The target is a PEGA domain-containing protein: MWMSADAYVNQAPSAGAPARRAEPVTPSDTVDLTTYAKALYLGSGGDLTVIPASGGSAVTLKAHAPGYAPIQVRRVLATGTTATFIVALSD

The starting binder is a nanobody, numbered sequentially along the chain, as is the target: EVQLVESGGGLVQPGRSLTLSCAASGSLSDLDFLGWYRQAPGKQRELVAAILNGHPQYADSVKGRFTISRDNAKNSIYLQMNSLRPEDTALYYCARTDVRHFDPPYWGQGTQVTVSS

Folding the sequences together gives this model.
């Protein structure tokens, strides 16, 4: 049986390497991302309220442009987030 | 290089339906962010529907009326537009974005949808 090979499956990913996974995000005030994200992609811009991967209080990035948001996060909150089409990028 | 060709636009009355198609010339990955965008005259292009890894997302203005789908066998994505309104009048584009590598989107040529009495 032929399967596509993942040439990088056995390499330790760096924080700067391209993400290996991308999953849509449903923002939640109470539930962390299944896998913490190394970055987010925003299909449409707006306010983005997150808990960083380091933890602590939520932080709001106001009026973020569509595209790449280079912040490592554990949670994307529904309250305070108006950006849409959010994708979590991870390893 | 992946090229995208939109089709299925037309002139329809309010309340009617249309299905837009977007055929890709090359292979699409489950990790491709595949989106339908629209641009009305004098307005910015806006993302109205996207699908990533089999999971659709929609703009609030079209939720419940539009459905995006992907047919891997036909290497195509579709936008089913129900309950069309005059404000849905726009040039509709499909685009592919590789969100992992920050490549620019690959735009199609667009297909016009006009919703008018």
């Amino acid at each position: 049986m032929w399967m596509s090979a993942d040439a990088y499956v056995n390499q330790a990913p760096s924080a700067g390497a391209p993400a290996r996974r991308a999953e849509p995000v449903t923002p939640s005030d109470t539930v962390d991302l299944t896998t913490y994200a190394k970055a987010l992609y925003l299909g449409s811009g707006g306010d983005l309220t997150v808990i960083p991967a380091s933890g602590g209080s939520a932080v709001t990035l106001k009026a973020h442009a569509p595209g790449y948001a280079p912040i490592q996060v554990r949670r994307v909150l529904a309250t305070g987030t108006t950006a849409t089409f959010i994708v979590a990028l991870s390893d | 290089e992946v090229q995208l060709v939109e089709s299925g636009g037309g002139l329809v009355q309010p309340g009617r339906s249309l299905t837009l198609s977007c055929a890709a010339s090359g292979s699409l990955s489950d990790l491709d962010f595949l989106g339908w965008y629209r641009q009305a005259p004098g307005k910015q292009r806006e993302l109205v529907a996207a699908i990533l890894n089999g999971h659709p997302q929609y703009a609030d203005s079209v939720k419940g009326r539009f459905t995006i789908s992907r047919d891997n066998a036909k290497n195509s994505i579709y936008l089913q537009m129900n309950s069309l309104r005059p404000e849905d009048t726009a040039l509709y584009y499909c685009a592919r974005t590789d969100v992992r590598h920050f490549d620019p989107p690959y735009w199609g040529q667009g297909t016009q949808v006009t919703v008018s009495s």

All structures and binding outcomes here are predictions drawn from modelled interfaces, not measurements.

Would one expect the p.Val99Leu design to bind less well than the starting nanobody? No, far better binding is predicted. In the binder's CDR3 loop, Val99 touches target Tyr41 and Leu89. Leucine, one carbon larger, also reaches target Tyr68 and Val87, probably filling this hydrophobic patch more completely, although other contacts shift too. This design becomes the current lead.

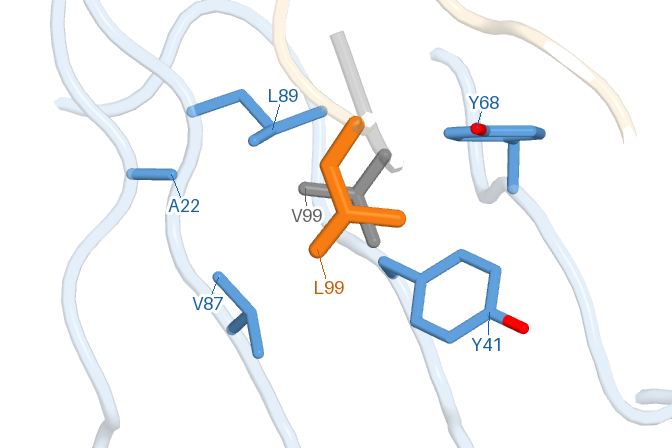
The p.Val99Leu edit, with the old side chain gray, the new one orange, and target residues including Tyr41, Tyr68, Val87 and Leu89 blue. Throughout, dashed lines are the polar contacts of just the one model drawn; the text follows the consensus of the predictions, so the two can differ.

Is binding enhanced by p.Phe102Met, further along CDR3? No, predicted binding is essentially unaltered. Phenylalanine lies against target Ala39, Tyr68 and Leu89, while methionine keeps only Tyr68. A flexible hydrophobic side chain seems an adequate substitute, but the current lead stands.

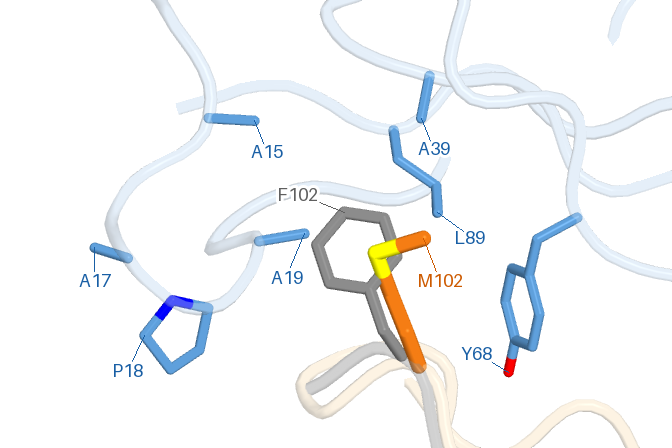
The p.Phe102Met edit with target Ala39, Tyr68 and Leu89.

Does p.Phe102Tyr impair binding? No, the model leaves it about the same. Tyrosine preserves the aromatic ring and the contacts with target Tyr68 and Leu89, though not Ala39. Its hydroxyl brings no evident benefit, and the binder keeps Phe102.

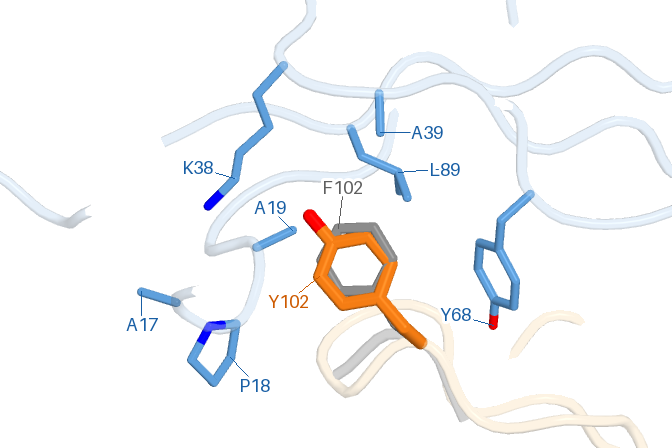
The p.Phe102Tyr edit with target Lys38, Ala39, Tyr68 and Leu89.

Would p.Phe102Arg be a step backward? Yes, predicted binding worsens. The arginine touches target Tyr68 and hydrogen-bonds to it through its own backbone, but gives up target Ala39 and Leu89. Nearby, binder Leu99 loses target Tyr68, and binder Arg100 loses its backbone bond to target Ala19. A charge may be poorly suited to this largely nonpolar spot.

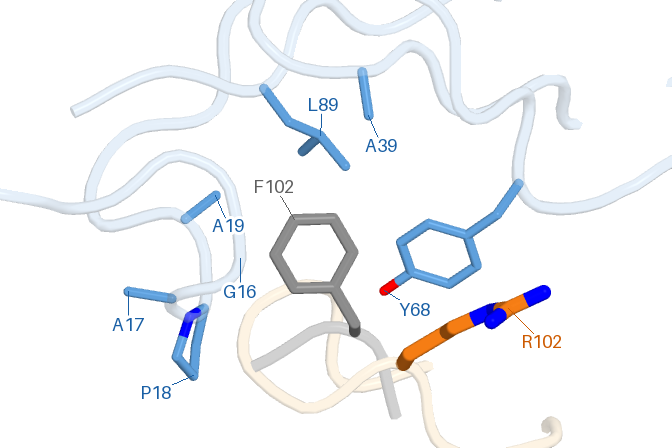
The p.Phe102Arg edit with target Ala19, Ala39, Tyr68 and Leu89.

Might p.Leu52Phe, in CDR2, make this a weaker binder? Yes, weaker by prediction. Both side chains meet target Ala22, Glu23, Pro24 and Val87, so the contacts do not explain the drop. The ring may simply be too bulky to sit comfortably.

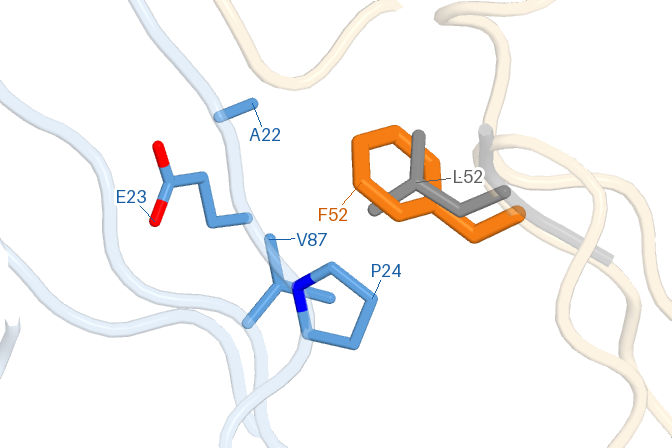
The p.Leu52Phe edit with target Ala22, Glu23, Pro24 and Val87.

Would one expect poorer binding from p.Arg100Phe, in CDR3, than from the current lead? Yes, weaker binding is predicted. Phenylalanine still lies along target Ala19, Arg20 and Arg21, but the backbone-to-backbone hydrogen bond with Ala19 disappears. Binder Leu99, His101 and Phe102 also shed contacts, suggesting that the ring unsettles the loop.

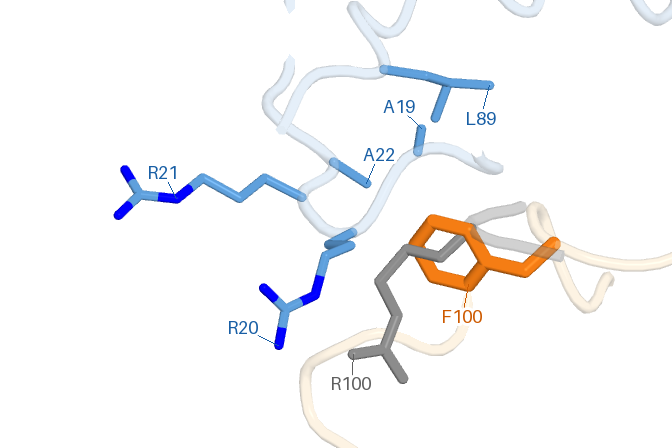
The p.Arg100Phe edit with target Ala19, Arg20 and Arg21.

Is binding strengthened by p.Gln57Leu, in CDR2? No, it is predicted to diminish. Glutamine rests against target Phe85, and leucine keeps that contact while adding target Pro24. The contacts offer no clear reason for the decline, though a polar side chain may suit this position better.

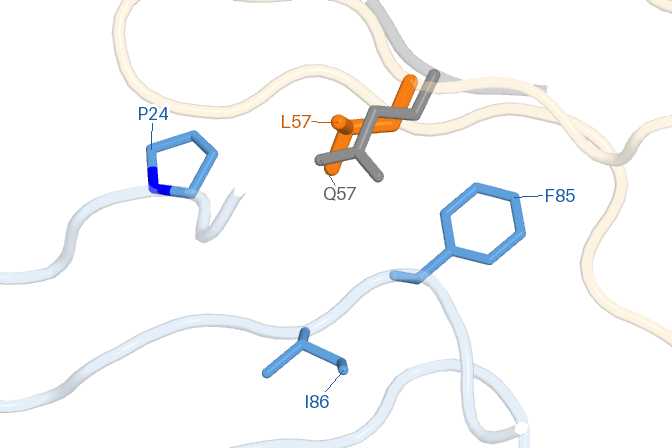
The p.Gln57Leu edit with target Pro24, Phe85 and Ile86.

Does p.Arg100Met harm binding? No, computed binding is left intact, without a gain. Methionine retains the backbone bond to target Ala19 and the packing along Ala19 to Arg21, extending it to target Ala22. The positive charge appears dispensable, and the current lead is unchanged.

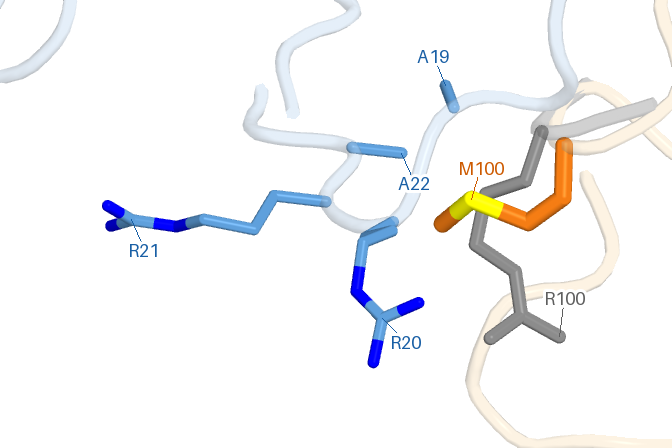
The p.Arg100Met edit with target Ala19, Arg20, Arg21 and Ala22.

Would p.Phe102Asn set the binder back? Yes, modelled binding worsens. The small, polar asparagine holds on to target Tyr68 but not Ala39 or Leu89, and binder Leu99 slips from target Tyr68 and Val87. Methionine is tolerated with the same direct contact, so hydrophobic bulk here may matter partly by supporting binder Leu99.

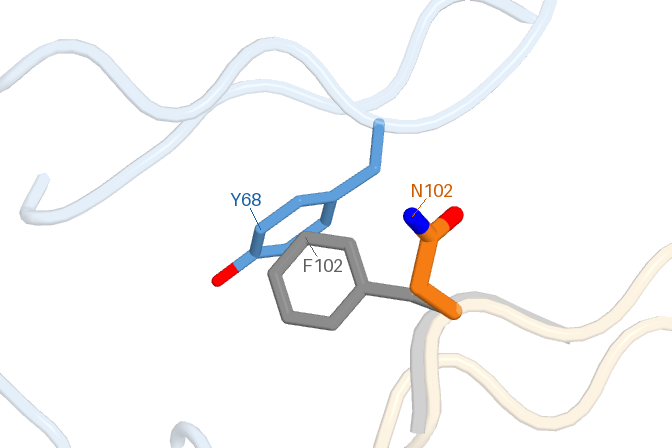
The p.Phe102Asn edit with target Tyr68, the old binder overlaid on the new pose.

Could p.Arg100Lys make the nanobody a weaker binder? Not weaker, just about equivalent in the prediction, so the binder keeps Arg100. Lysine gives up the packing along target Ala19 to Arg21 yet preserves the backbone bond to Ala19. Across the substitutions at this position, that bond tracks the outcome better than side-chain packing does.

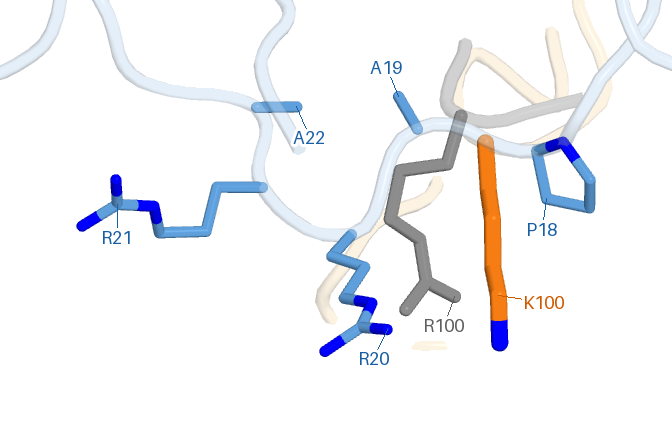
The p.Arg100Lys edit with target Ala19, Arg20 and Arg21.

Would one expect p.Phe33Ala, in CDR1, to bind less well than the current lead? Yes, far weaker binding is expected. Phenylalanine covers target Tyr41 and Val87, whereas the alanine design cannot be placed reliably on the target. Its contacts are therefore unknown, but removing the ring plausibly takes away a hydrophobic anchor.

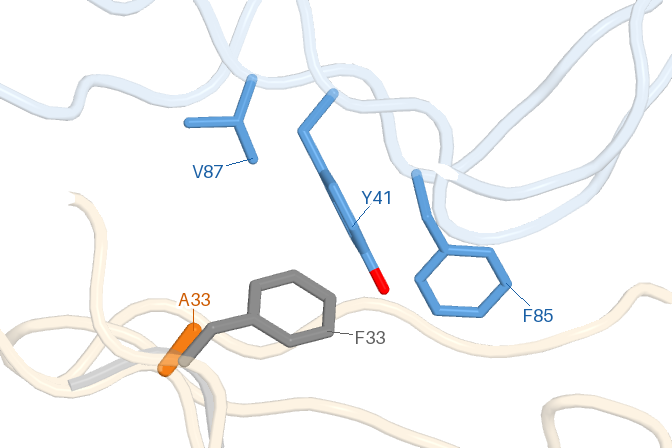
The p.Phe33Ala design overlaid on the earlier pose, with target Tyr41, Phe85 and Val87.

Is binding enhanced by p.Asp103Arg, in CDR3? Yes, it is predicted to improve. Both residues hydrogen-bond to target Tyr68 through their backbone, so the direct contact does not explain the gain. Reversing the charge may alter the electrostatics or the binder's seating: binder Leu31 now meets target Arg21 and Ala22, and binder Phe33 reaches target Phe85, though some other contacts lapse. The edit joins p.Val99Leu in the current lead.

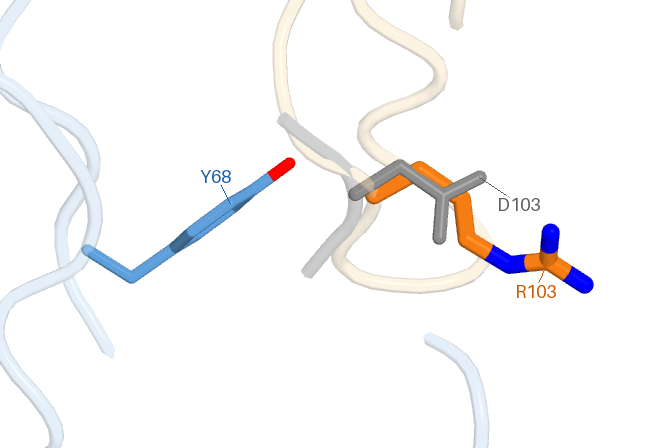
The p.Asp103Arg edit with target Tyr68, the old binder overlaid on the new pose.

Does p.Leu99Met impair binding? Yes, in the model it does. Methionine touches the same target residues, Tyr41, Tyr68, Val87 and Leu89, while binder Leu31 loses target Arg21 and Ala22. Leucine may offer the best fit by reaching further than valine while being less flexible than methionine.

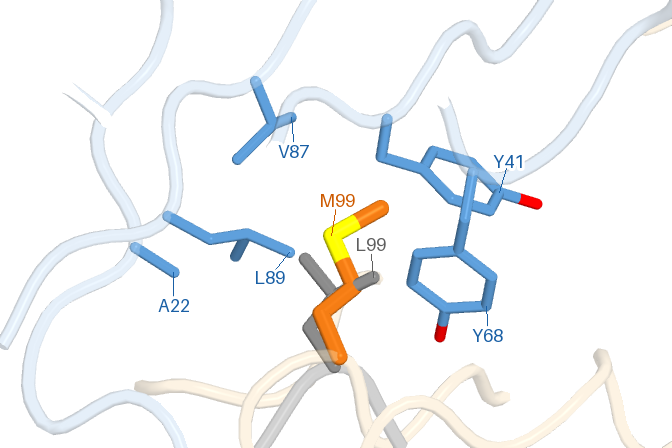
The p.Leu99Met edit with target Tyr41, Tyr68, Val87 and Leu89.

Would p.Leu52Val be a step backward? No, it is a predicted step forward. Valine keeps target Pro24 and lets go of Ala22 and Val87, while the binder's neighbouring Asn53 gains hydrogen bonds to target Glu23 and the backbone of Ala22. A smaller side chain may let CDR2 settle closer, which also fits the poorer result with phenylalanine. The current lead takes on this edit.

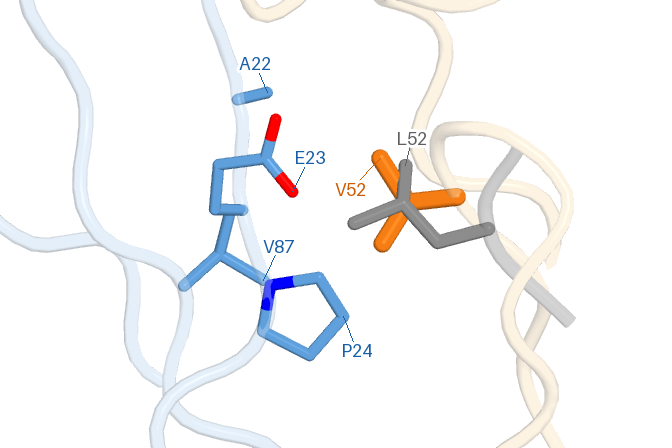
The p.Leu52Val edit with target Ala22, Glu23, Pro24 and Val87.

Might p.Leu31Ile, in CDR1, make this a weaker binder? Yes, a weaker one is predicted. Leucine lies along target Arg20, Arg21 and Ala22, but isoleucine finds no lasting contact. The two are isomers, so the likely cause is shape, with isoleucine branching closer to the backbone.

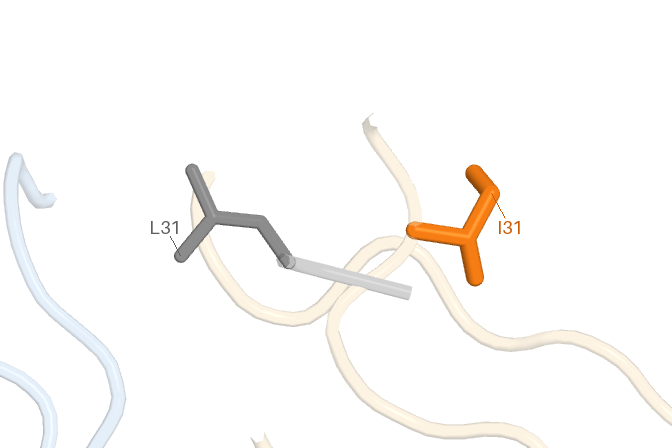
The p.Leu31Ile edit, the old binder overlaid on the new pose, with no target residue near enough to draw.

Would one expect poorer binding from p.Phe33Leu than from the current lead? Yes, weaker binding is predicted. The ring spans target Tyr41, Gly43, Phe85 and Val87, while leucine reaches only Tyr41. Together with the alanine result, this suggests that the site needs a broad aromatic face as well as hydrophobicity.

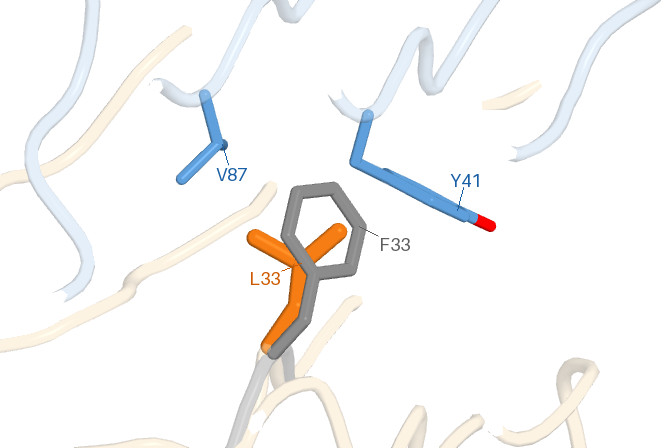
The p.Phe33Leu edit with target Tyr41 and Val87, the old binder overlaid on the new pose.

The best design of the series carries p.Leu52Val, p.Val99Leu and p.Asp103Arg. Its interface is modelled with confidence, and it is predicted to bind far better than the start.

Its sequence is: EVQLVESGGGLVQPGRSLTLSCAASGSLSDLDFLGWYRQAPGKQRELVAAIVNGHPQYADSVKGRFTISRDNAKNSIYLQMNSLRPEDTALYYCARTDLRHFRPPYWGQGTQVTVSS

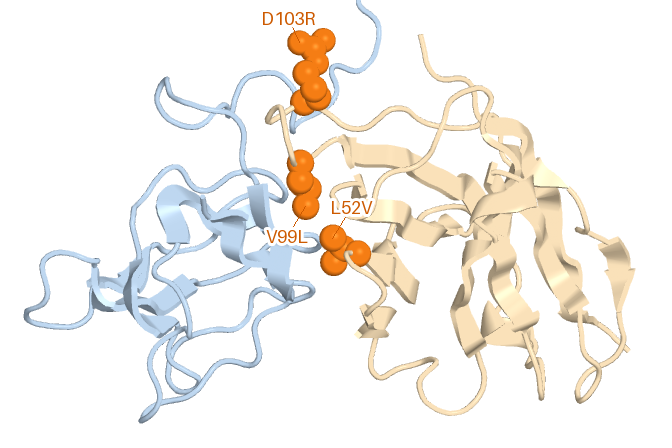
The whole final complex, with the target pale blue, the binder pale orange, and the side chains that differ from the start as orange spheres.

The predictions favor a binder that covers the target's hydrophobic surface at Tyr41, Tyr68, Phe85, Val87 and Leu89. On the binder, an aromatic Phe33 and a well-fitting Leu99 appear to carry this interface, backed by a sizeable, uncharged residue at 102, whether phenylalanine, tyrosine or methionine.

Along the target stretch from Ala19 to Pro24, they favor binder Leu31, a compact Val52 beside a hydrogen-bonding Asn53, and a flexible residue at 100 that preserves the backbone bond to target Ala19. They also prefer arginine to aspartate at binder position 103 and glutamine to leucine at 57, for reasons the contacts leave open.

The binder edits to avoid are shrinking Phe33, putting phenylalanine at 52 or 100, and placing arginine or asparagine at 102. Even conservative swaps, such as isoleucine at 31 or methionine at 99, cost predicted binding, so this target seems to reward matching shape more than added hydrophobic contact.